Nanobody mutations at a tryptophan site on a DUF309 protein

A tryptophan on a helix is the landmark of this site on a DUF309 domain-containing protein from a Marinimicrobia bacterium. The starting binder was a 117-residue nanobody. Binding was never measured; all structures and outcomes here came from computational prediction.

Target sequence: MKSEEFKKNDLYSAGLNSFKNKQFYEAHEFWEELWIDYNLSDSKFIQGLIQLSVAYFHITNSNKKGAISLFKKCYVKLKLFAPCHREINISNILRKIQMSQDLLLRIDDMKEFDWSLVPKLED

Starting nanobody: EVQLVESGGGLVQPGGSLRLSCVGSGRTSDILKMGWYRQAPGQEPEFLARINIRGNLFYADSVKGRFTISRDLAKSTVYLQMDYLKPEDTAVYYCNAELGYPFDDAWGQGTQVTVSS

Predicted structure:
């Protein structure tokens, strides 16, 4: 019991820390392990975080279409948890997703992406 | 694309047993978890059982000890053995697959299970 709860929290926090450091591939790996190995009541929230991280990862790989697709998908999932979930300001995340999508539609070179648009998931 | 087809539903008396099957086809290598849900009329869908790619099993408390999930990886098939069935188990049973990229679900069309004297 306590070992399972510790593992869940450790994976979730490792994902948050990786995302904060813009290690988007690593963040999705931690959250994907959490999502696969555990039966979560808020599984849709974790799926949304995975999609969010992979959307930003696609930007680093110049995959504009993939990034836009995943932003749309994670927006729908994360909106279910607005305005706040797990002490995270979901409304702010949704705003940053929209700003990120809007910028992607306006730029031709993905190197021009403004990384300050990446939402801060911690207070 | 992943398609799921359920079978094995039907009418059974209380105390009886049924075995449901769900066959996956298409890009089955994308499947990370497979499982079962049910929905009775006027109710929200209820999670029953899940098996992930590592072989770990998860059961809802409501069916633990009565239902058993298993799989045949070679056939991309998951089974739900349902024992000691009760009228409360009457529902449409849905197979579910949780996929890797883009991290969404696939659902079958459902199979009716009716437990009635």
């Amino acid at each position: 019991m306590k070992s399972e709860e510790f593992k869940k929290n450790d994976l979730y926090s490792a994902g948050l820390n990786s995302f904060k450091n813009k290690q988007f591939y690593e963040a999705h790996e931690f959250w994907e392990e959490l999502w696969i190995d555990y039966n979560l009541s808020d599984s849709k929230f974790i799926q949304g975080l995975i999609q969010l991280s992979v959307a930003y990862f696609h930007i680093t790989n110049s995959n504009k279409k993939g990034a836009i697709s995943l932003f749309k998908k994670c927006y729908v999932k994360l909106k279910l948890f607005a305005p706040c979930h797990r002490e995270i300001n979901i409304s702010n995340i949704l705003r940053k997703i929209q700003m990120s999508q809007d910028l992607l539609l306006r730029i031709d070179d993905m190197k021009e992406f403004d990384w300050s648009l990446v939402p801060k998931l911690e207070d | 694309e992943v398609q799921l087809v359920e079978s094995g539903g039907g009418l059974v008396q209380p105390g009886g047993s049924l075995r449901l099957s769900c066959v996956g086809s298409g890009r089955t290598s994308d499947i990370l978890k497979m499982g079962w849900y049910r929905q009775a009329p006027g109710q929200e869908p209820e999670f029953l059982a899940r098996i992930n790619i590592r072989g770990n099993l998860f059961y809802a408390d409501s069916v633990k000890g009565r239902f058993t999930i298993s799989r045949d990886l070679a056939k991309s098939t998951v089974y739900l053995q349902m024992d000691y069935l009760k009228p409360e188990d009457t529902a449409v049973y849905y197979c579910n697959a949780e996929l890797g990229y883009p991290f969404d679900d696939a659902w079958g069309q459902g199979t009716q299970v009716t437990v009635s004297s």

Residues are numbered sequentially along each chain, not by an antibody scheme. At the start, the nanobody's L32 and K33 in CDR1 lay against the target's W35 and I36, while CDR2 followed the target from I36 into the loop at N39. CDR3 spanned W35 and the helical surface around the target's Q47, I50 and Q51. Every mutation was in the nanobody, and each mutant was made from and compared with the best design so far, the incumbent.

I53->R was predicted to weaken binding. The isoleucine, in CDR2, had no lasting contact with the target, and the mutant could not be placed with confidence, so contacts did not explain the loss.

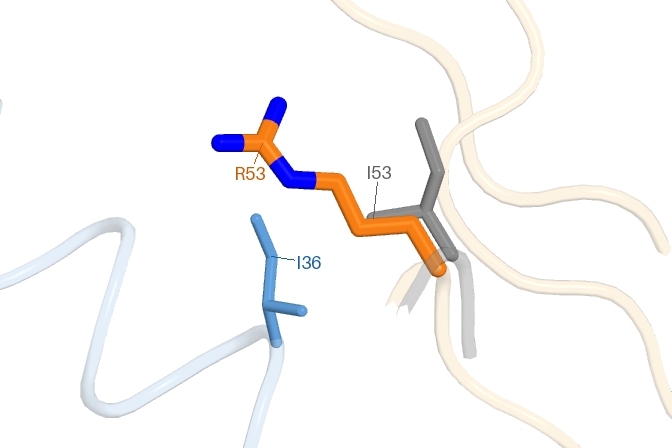
I53->R laid onto the earlier pose near target I36, with the old side chain gray, the new one orange and the target blue. Here and below, any dashes link polar atoms that lie close in one sampled model; the text counts only contacts that most of the models share.

Together, L32->P and D105->H lowered predicted affinity. L32 had rested on the target's W35 and I36, while D105 in CDR3 had formed a salt bridge with target K44 and a hydrogen bond to Q47. No reliable pose emerged. Proline restricts the backbone and histidine gives up the negative charge, so either could have been responsible.

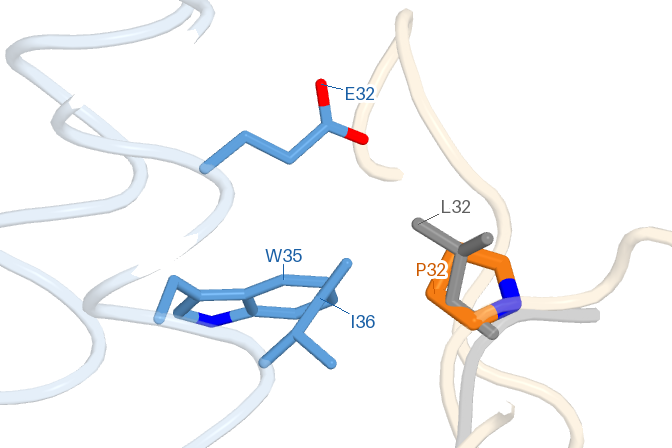
L32->P with target E32, W35 and I36.

The mutant bearing L99->F and P102->E in CDR3 was modelled to engage the target more tightly than the incumbent, and took its place. Position 99 only grazed the target's W35 with either side chain. P102 had leaned on target K73 and hydrogen-bonded through its backbone to Q51, whereas the glutamate just brushed L70 and K73. Neighbouring Y101 took up a backbone bond to Q51 and gained contact with target H28 and I50, though it lost its bond to H58. The nanobody's E98 also lost its hydrogen bond to W35, and L32 its contact with I36. The gain may have come from the loop resettling around Y101.

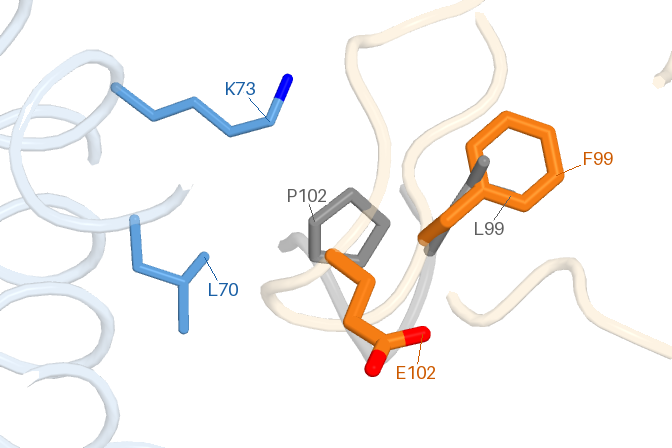
P102->E and L99->F with target L70 and K73.

Placed in the incumbent, N52->H and Y101->V shifted predicted binding very unfavorably. N52 in CDR2 had hydrogen-bonded to the backbone of target I36, and Y101 had lain across the target's H28, I50, V54 and L70. The mutant's position was uncertain. Valine was probably too short to cover that largely hydrophobic patch, but the histidine may also have spoiled the backbone bond.

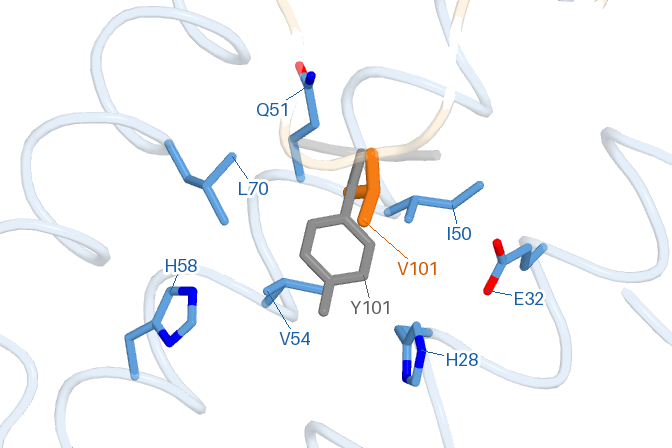
Y101->V with target residues including H28, I50, V54 and L70.

For the L32->V and D105->L mutant, computed affinity declined sharply. L32 had touched the target's W35, and D105 had paired with target K44, which leucine cannot do. With no dependable model of the complex, the two effects could not be separated.

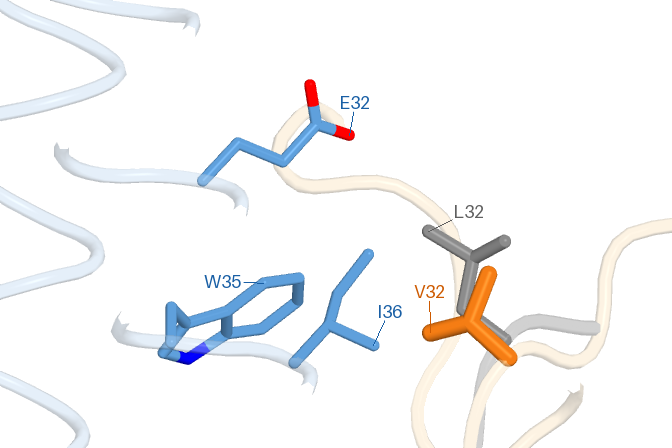
L32->V with target E32, W35 and I36.

E98->I was predicted to weaken binding greatly. This CDR3 glutamate had lain against the target's W35, and the mutant found no convincing pose. A hydrophobic residue might seem a natural partner for tryptophan, but the position apparently needed glutamate's reach, its charge, or both.

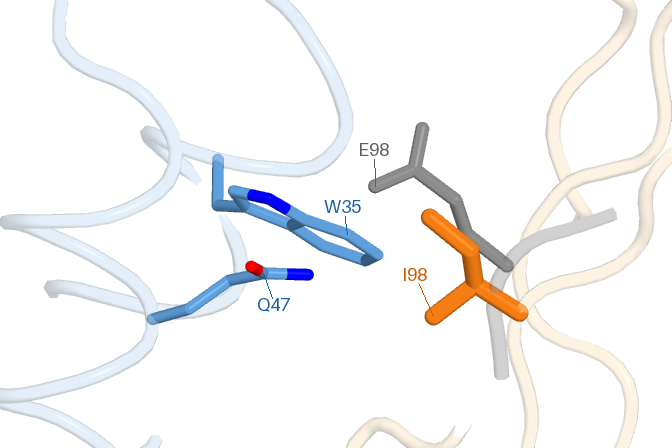
E98->I with target W35 and Q47.

L57->A with G100->S raised predicted affinity, and both were carried forward. Position 57 in CDR2 stayed clear of the target before and after. G100 had also lacked a stable contact, but the serine hydrogen-bonded to target E32 and nestled against E32, W35 and I50. The nanobody's F99 gained a backbone bond to Q47, L32 regained I36 and Y101 settled against Q51, while D104 lost its salt bridge to target K73. A small hydroxyl side chain filling a gap was the likelier cause, although neither mutation was tested alone.

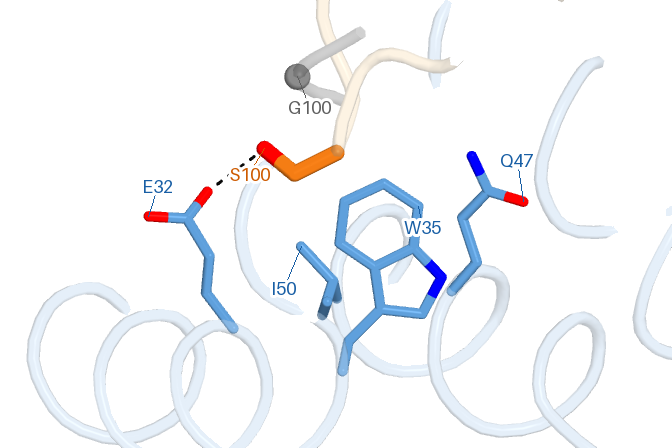
G100->S with target E32, W35, Q47 and I50.

The mutant bearing L32->Y and K33->L was expected to engage the target far less tightly than the incumbent. The tyrosine kept the leucine's contacts with target W35 and I36 but not with E32. Leucine at 33 still touched W35 but could not supply the lysine's hydrogen bond to its backbone, and the nanobody's S100 lost touch with W35. Extra bulk and the missing bond were both plausible causes.

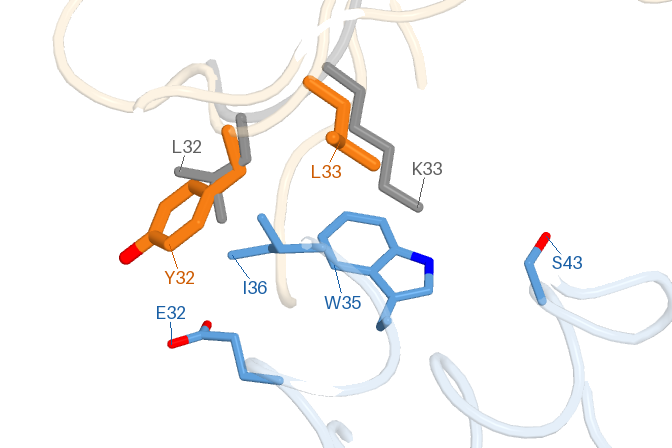
L32->Y and K33->L with target E32, W35, I36 and S43.

F58->N and E98->D moved predicted binding strongly in the unfavorable direction. F58 in CDR2 had rested on the target's N39. The asparagine bonded to the N39 backbone and touched S41, while the aspartate stayed on W35 and formed a salt bridge with target K44. The pose shifted: K33 found new hydrogen bonds to target Y38 and S43, but the nanobody's R50 lost its bond to N39 and N52 its bond to I36. The new polar contacts apparently did not repay that displacement.

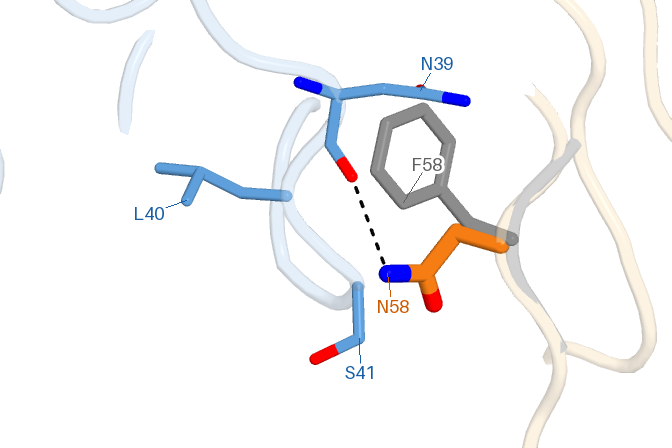
F58->N with target N39, L40 and S41, the old binder laid onto the new pose.

With F58->N and F99->G, modelled affinity fell steeply. Glycine preserved the backbone bond from position 99 to target Q47. The asparagine again bonded to the backbone of target N39, and again the pose moved, drawing the nanobody's L32 and N52 out of their packing with I36. The recurring shift pointed to F58->N, though a more flexible CDR3 could have contributed.

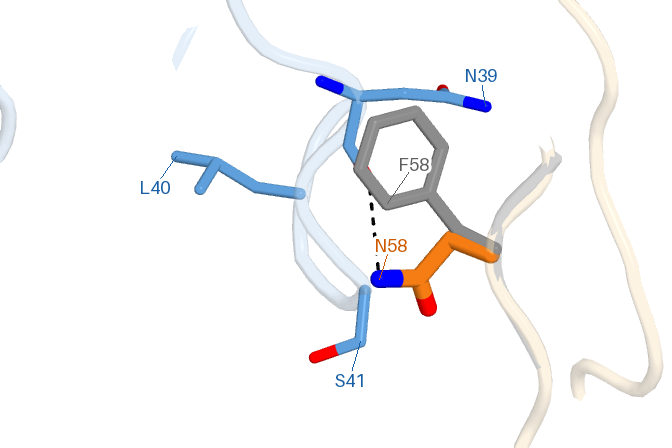
F58->N beside target N39, L40 and S41, with the old binder superposed on the new pose.

E98->D alone was predicted to weaken binding substantially. The aspartate still touched the target's W35 and even added a hydrogen bond to Q47, so the contacts did not account for the loss. Since it kept the charge and was only one methylene shorter, the result suggested that glutamate's length mattered.

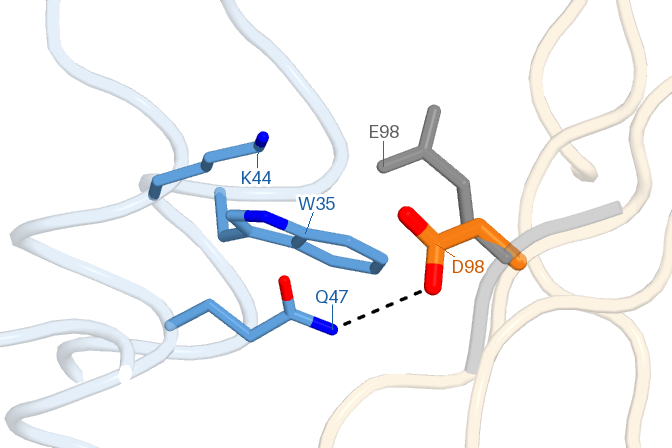
E98->D with target W35, K44 and Q47.

L32->A raised computed affinity and gave a new incumbent. The leucine had touched the target's E32, W35 and I36, and the alanine kept just W35 and I36. A methyl group may have let CDR1 sit more comfortably against the helix. The earlier proline, valine and tyrosine mutants were compatible with that reading, but each had carried a second mutation.

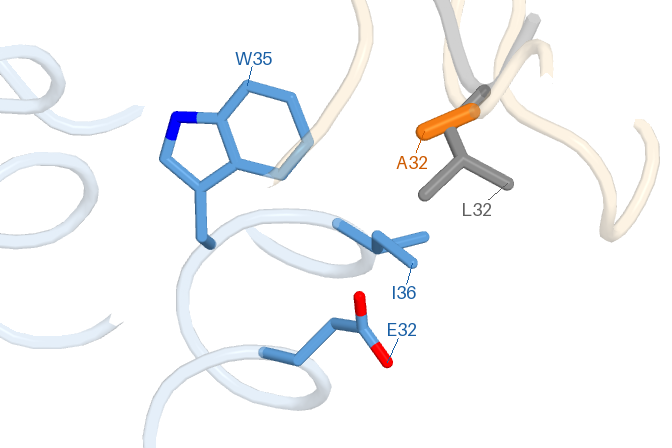
L32->A with target E32, W35 and I36.

The mutant bearing only F58->N was modelled to engage the target much less tightly than the incumbent. The phenyl ring had covered the target's Y38 and N39. The asparagine left Y38 for N39 and S41, bonding to the N39 backbone. As the pose shifted, the nanobody's R50 traded its hydrogen bond to N39 for a backbone one, N52 stopped packing against I36, and S100 lost its bond to target E32. This mutation was thus enough to move the binder, which suggested that the ring held it in register.

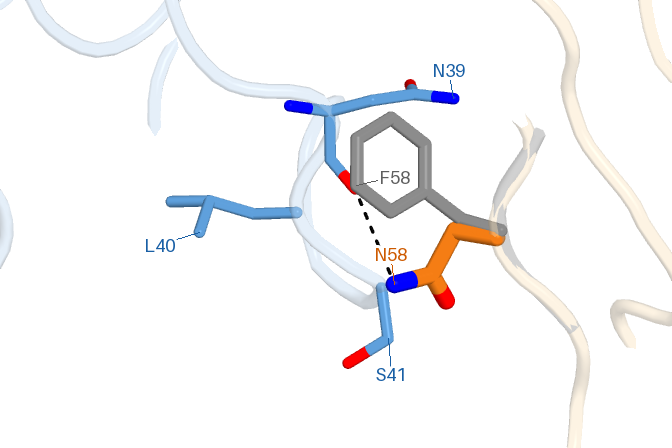
F58->N and target N39, L40 and S41, with the old binder overlaid on the new pose.

F58->N and E98->D, placed in this newer incumbent, shifted predicted binding very unfavorably. The pair replaced the ring on target Y38 and N39 and shortened the side chain on W35. This time no trustworthy pose was found, in keeping with the cost of each mutation alone.

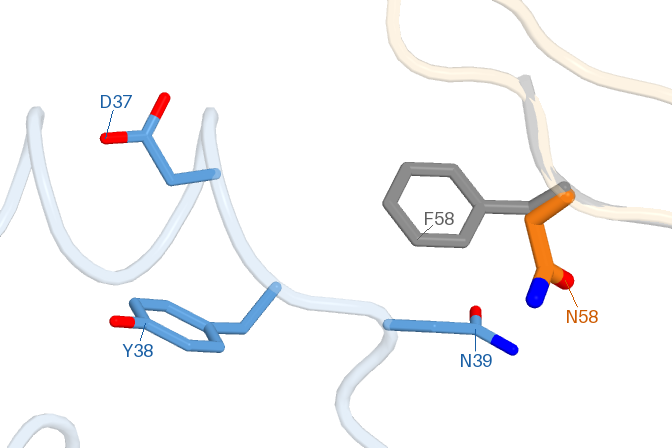
F58->N laid onto the earlier pose with target D37, Y38 and N39.

For the I53->R and E98->D mutant, expected affinity declined. In the incumbent, I53 now rested on the target's I36, and the arginine exchanged that for a salt bridge with target E32. The aspartate again touched W35 and bonded to Q47. The salt bridge may have softened the loss, which was milder than with E98->D alone, but the two mutants had different parents.

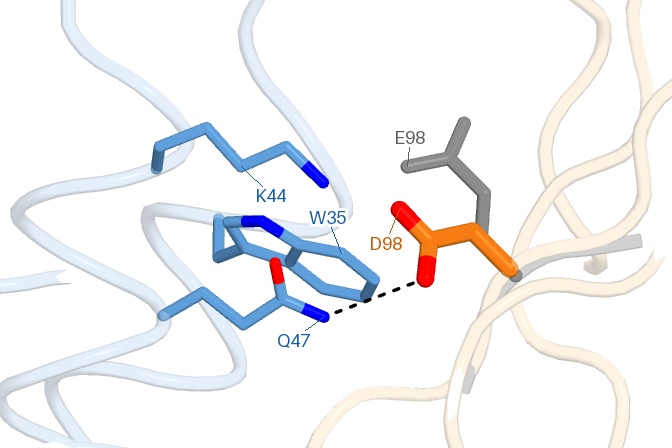
E98->D among target W35, K44 and Q47.

I31->F with I53->R was predicted to weaken binding severely. Position 31 in CDR1 had no settled contact with either side chain, and the arginine lay on target I36 as the isoleucine had. Elsewhere, the nanobody's A32 lost W35, and its E102 came close to the target's E32. That meeting of like charges may have helped outweigh a restored salt bridge from D104 to target K73 and renewed contact between Y101 and H28.

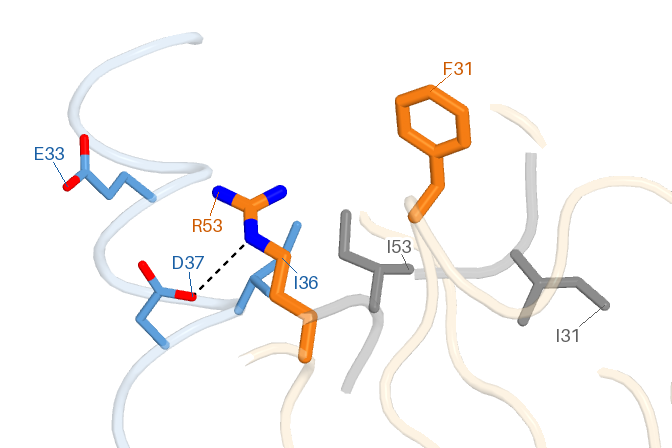
I53->R and I31->F with target E33, I36 and D37.

Combining I53->R and F58->N lowered predicted affinity by a wide margin. The arginine gave up target I36 without finding another partner, and the asparagine left Y38 to bond to the backbone of N39 and S41. The nanobody's E98 gained a salt bridge with target K44, but R50 lost its bond to N39 and N52 its packing against I36. Added polar bonds again seemed a poor exchange for close packing.

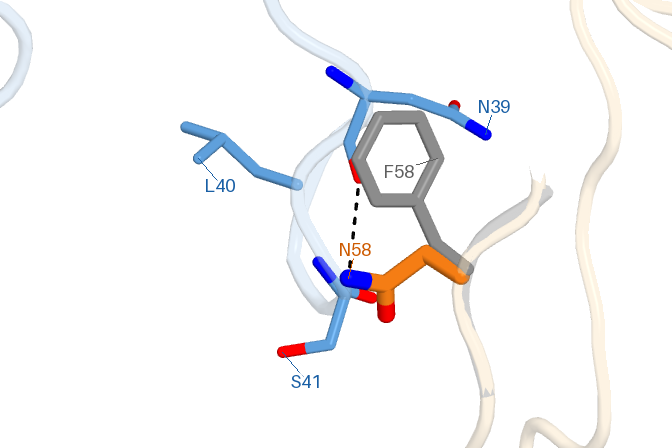
F58->N near target N39, L40 and S41, the old binder placed on the new pose.

The mutant bearing I31->F and F58->N was computed to engage the target far less tightly than the incumbent. F31 made no lasting contact, and N58 touched target N39 but not Y38. Packing was lost in all three loops: A32 from target W35, N52 from I36 and Y101 from L70. As in the other I31->F mutant, the nanobody's E102 approached target E32, hinting at an indirect effect of position 31, although F58->N alone could explain a large loss.

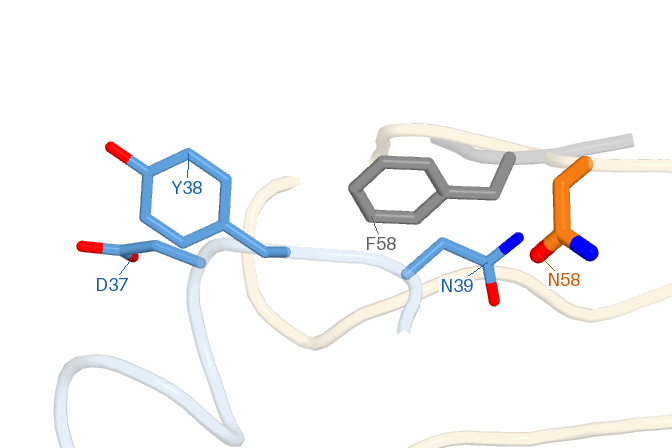
F58->N with target D37, Y38 and N39.

The best design overall carried L32->A, L57->A, L99->F, G100->S and P102->E. It was predicted to bind far better than the start, with a confidently modelled interface.

Final nanobody: EVQLVESGGGLVQPGGSLRLSCVGSGRTSDIAKMGWYRQAPGQEPEFLARINIRGNAFYADSVKGRFTISRDLAKSTVYLQMDYLKPEDTAVYYCNAEFSYEFDDAWGQGTQVTVSS

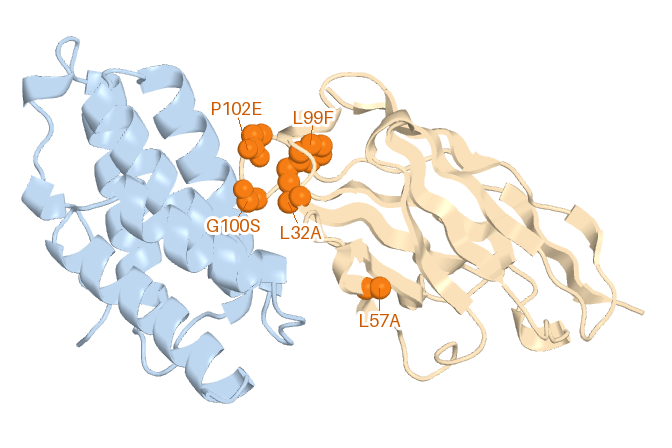
The final complex, with the target pale blue, the nanobody pale orange and the mutated side chains as orange spheres.

The predictions favored a binder that closely surrounded the target's W35 and I36. That meant a small alanine at nanobody position 32, a lysine at 33 bonding to the W35 backbone, and a full-length glutamate at 98. The preferred design also had a small hydrogen-bonding serine at 100 facing target E32, and a large aromatic at 101 over target I50, Q51, V54 and L70. In CDR2, the models favored a phenylalanine at 58 on the target's Y38 and N39, and isoleucine over arginine at 53 beside I36. Polar anchors completed that edge: the nanobody's R50 to target N39, N52 to the I36 backbone and R54 to D37.

The clearest things to avoid, each tested alone, were asparagine at 58, aspartate or isoleucine at 98, and arginine at 53. Bulky residues at 31 and 32, and replacements for K33, N52, Y101 or D105, were disfavored only in combinations. An extra hydrogen bond or salt bridge was no guarantee of better predicted binding, particularly when it came with lost packing around the target's W35, I36 and Y38.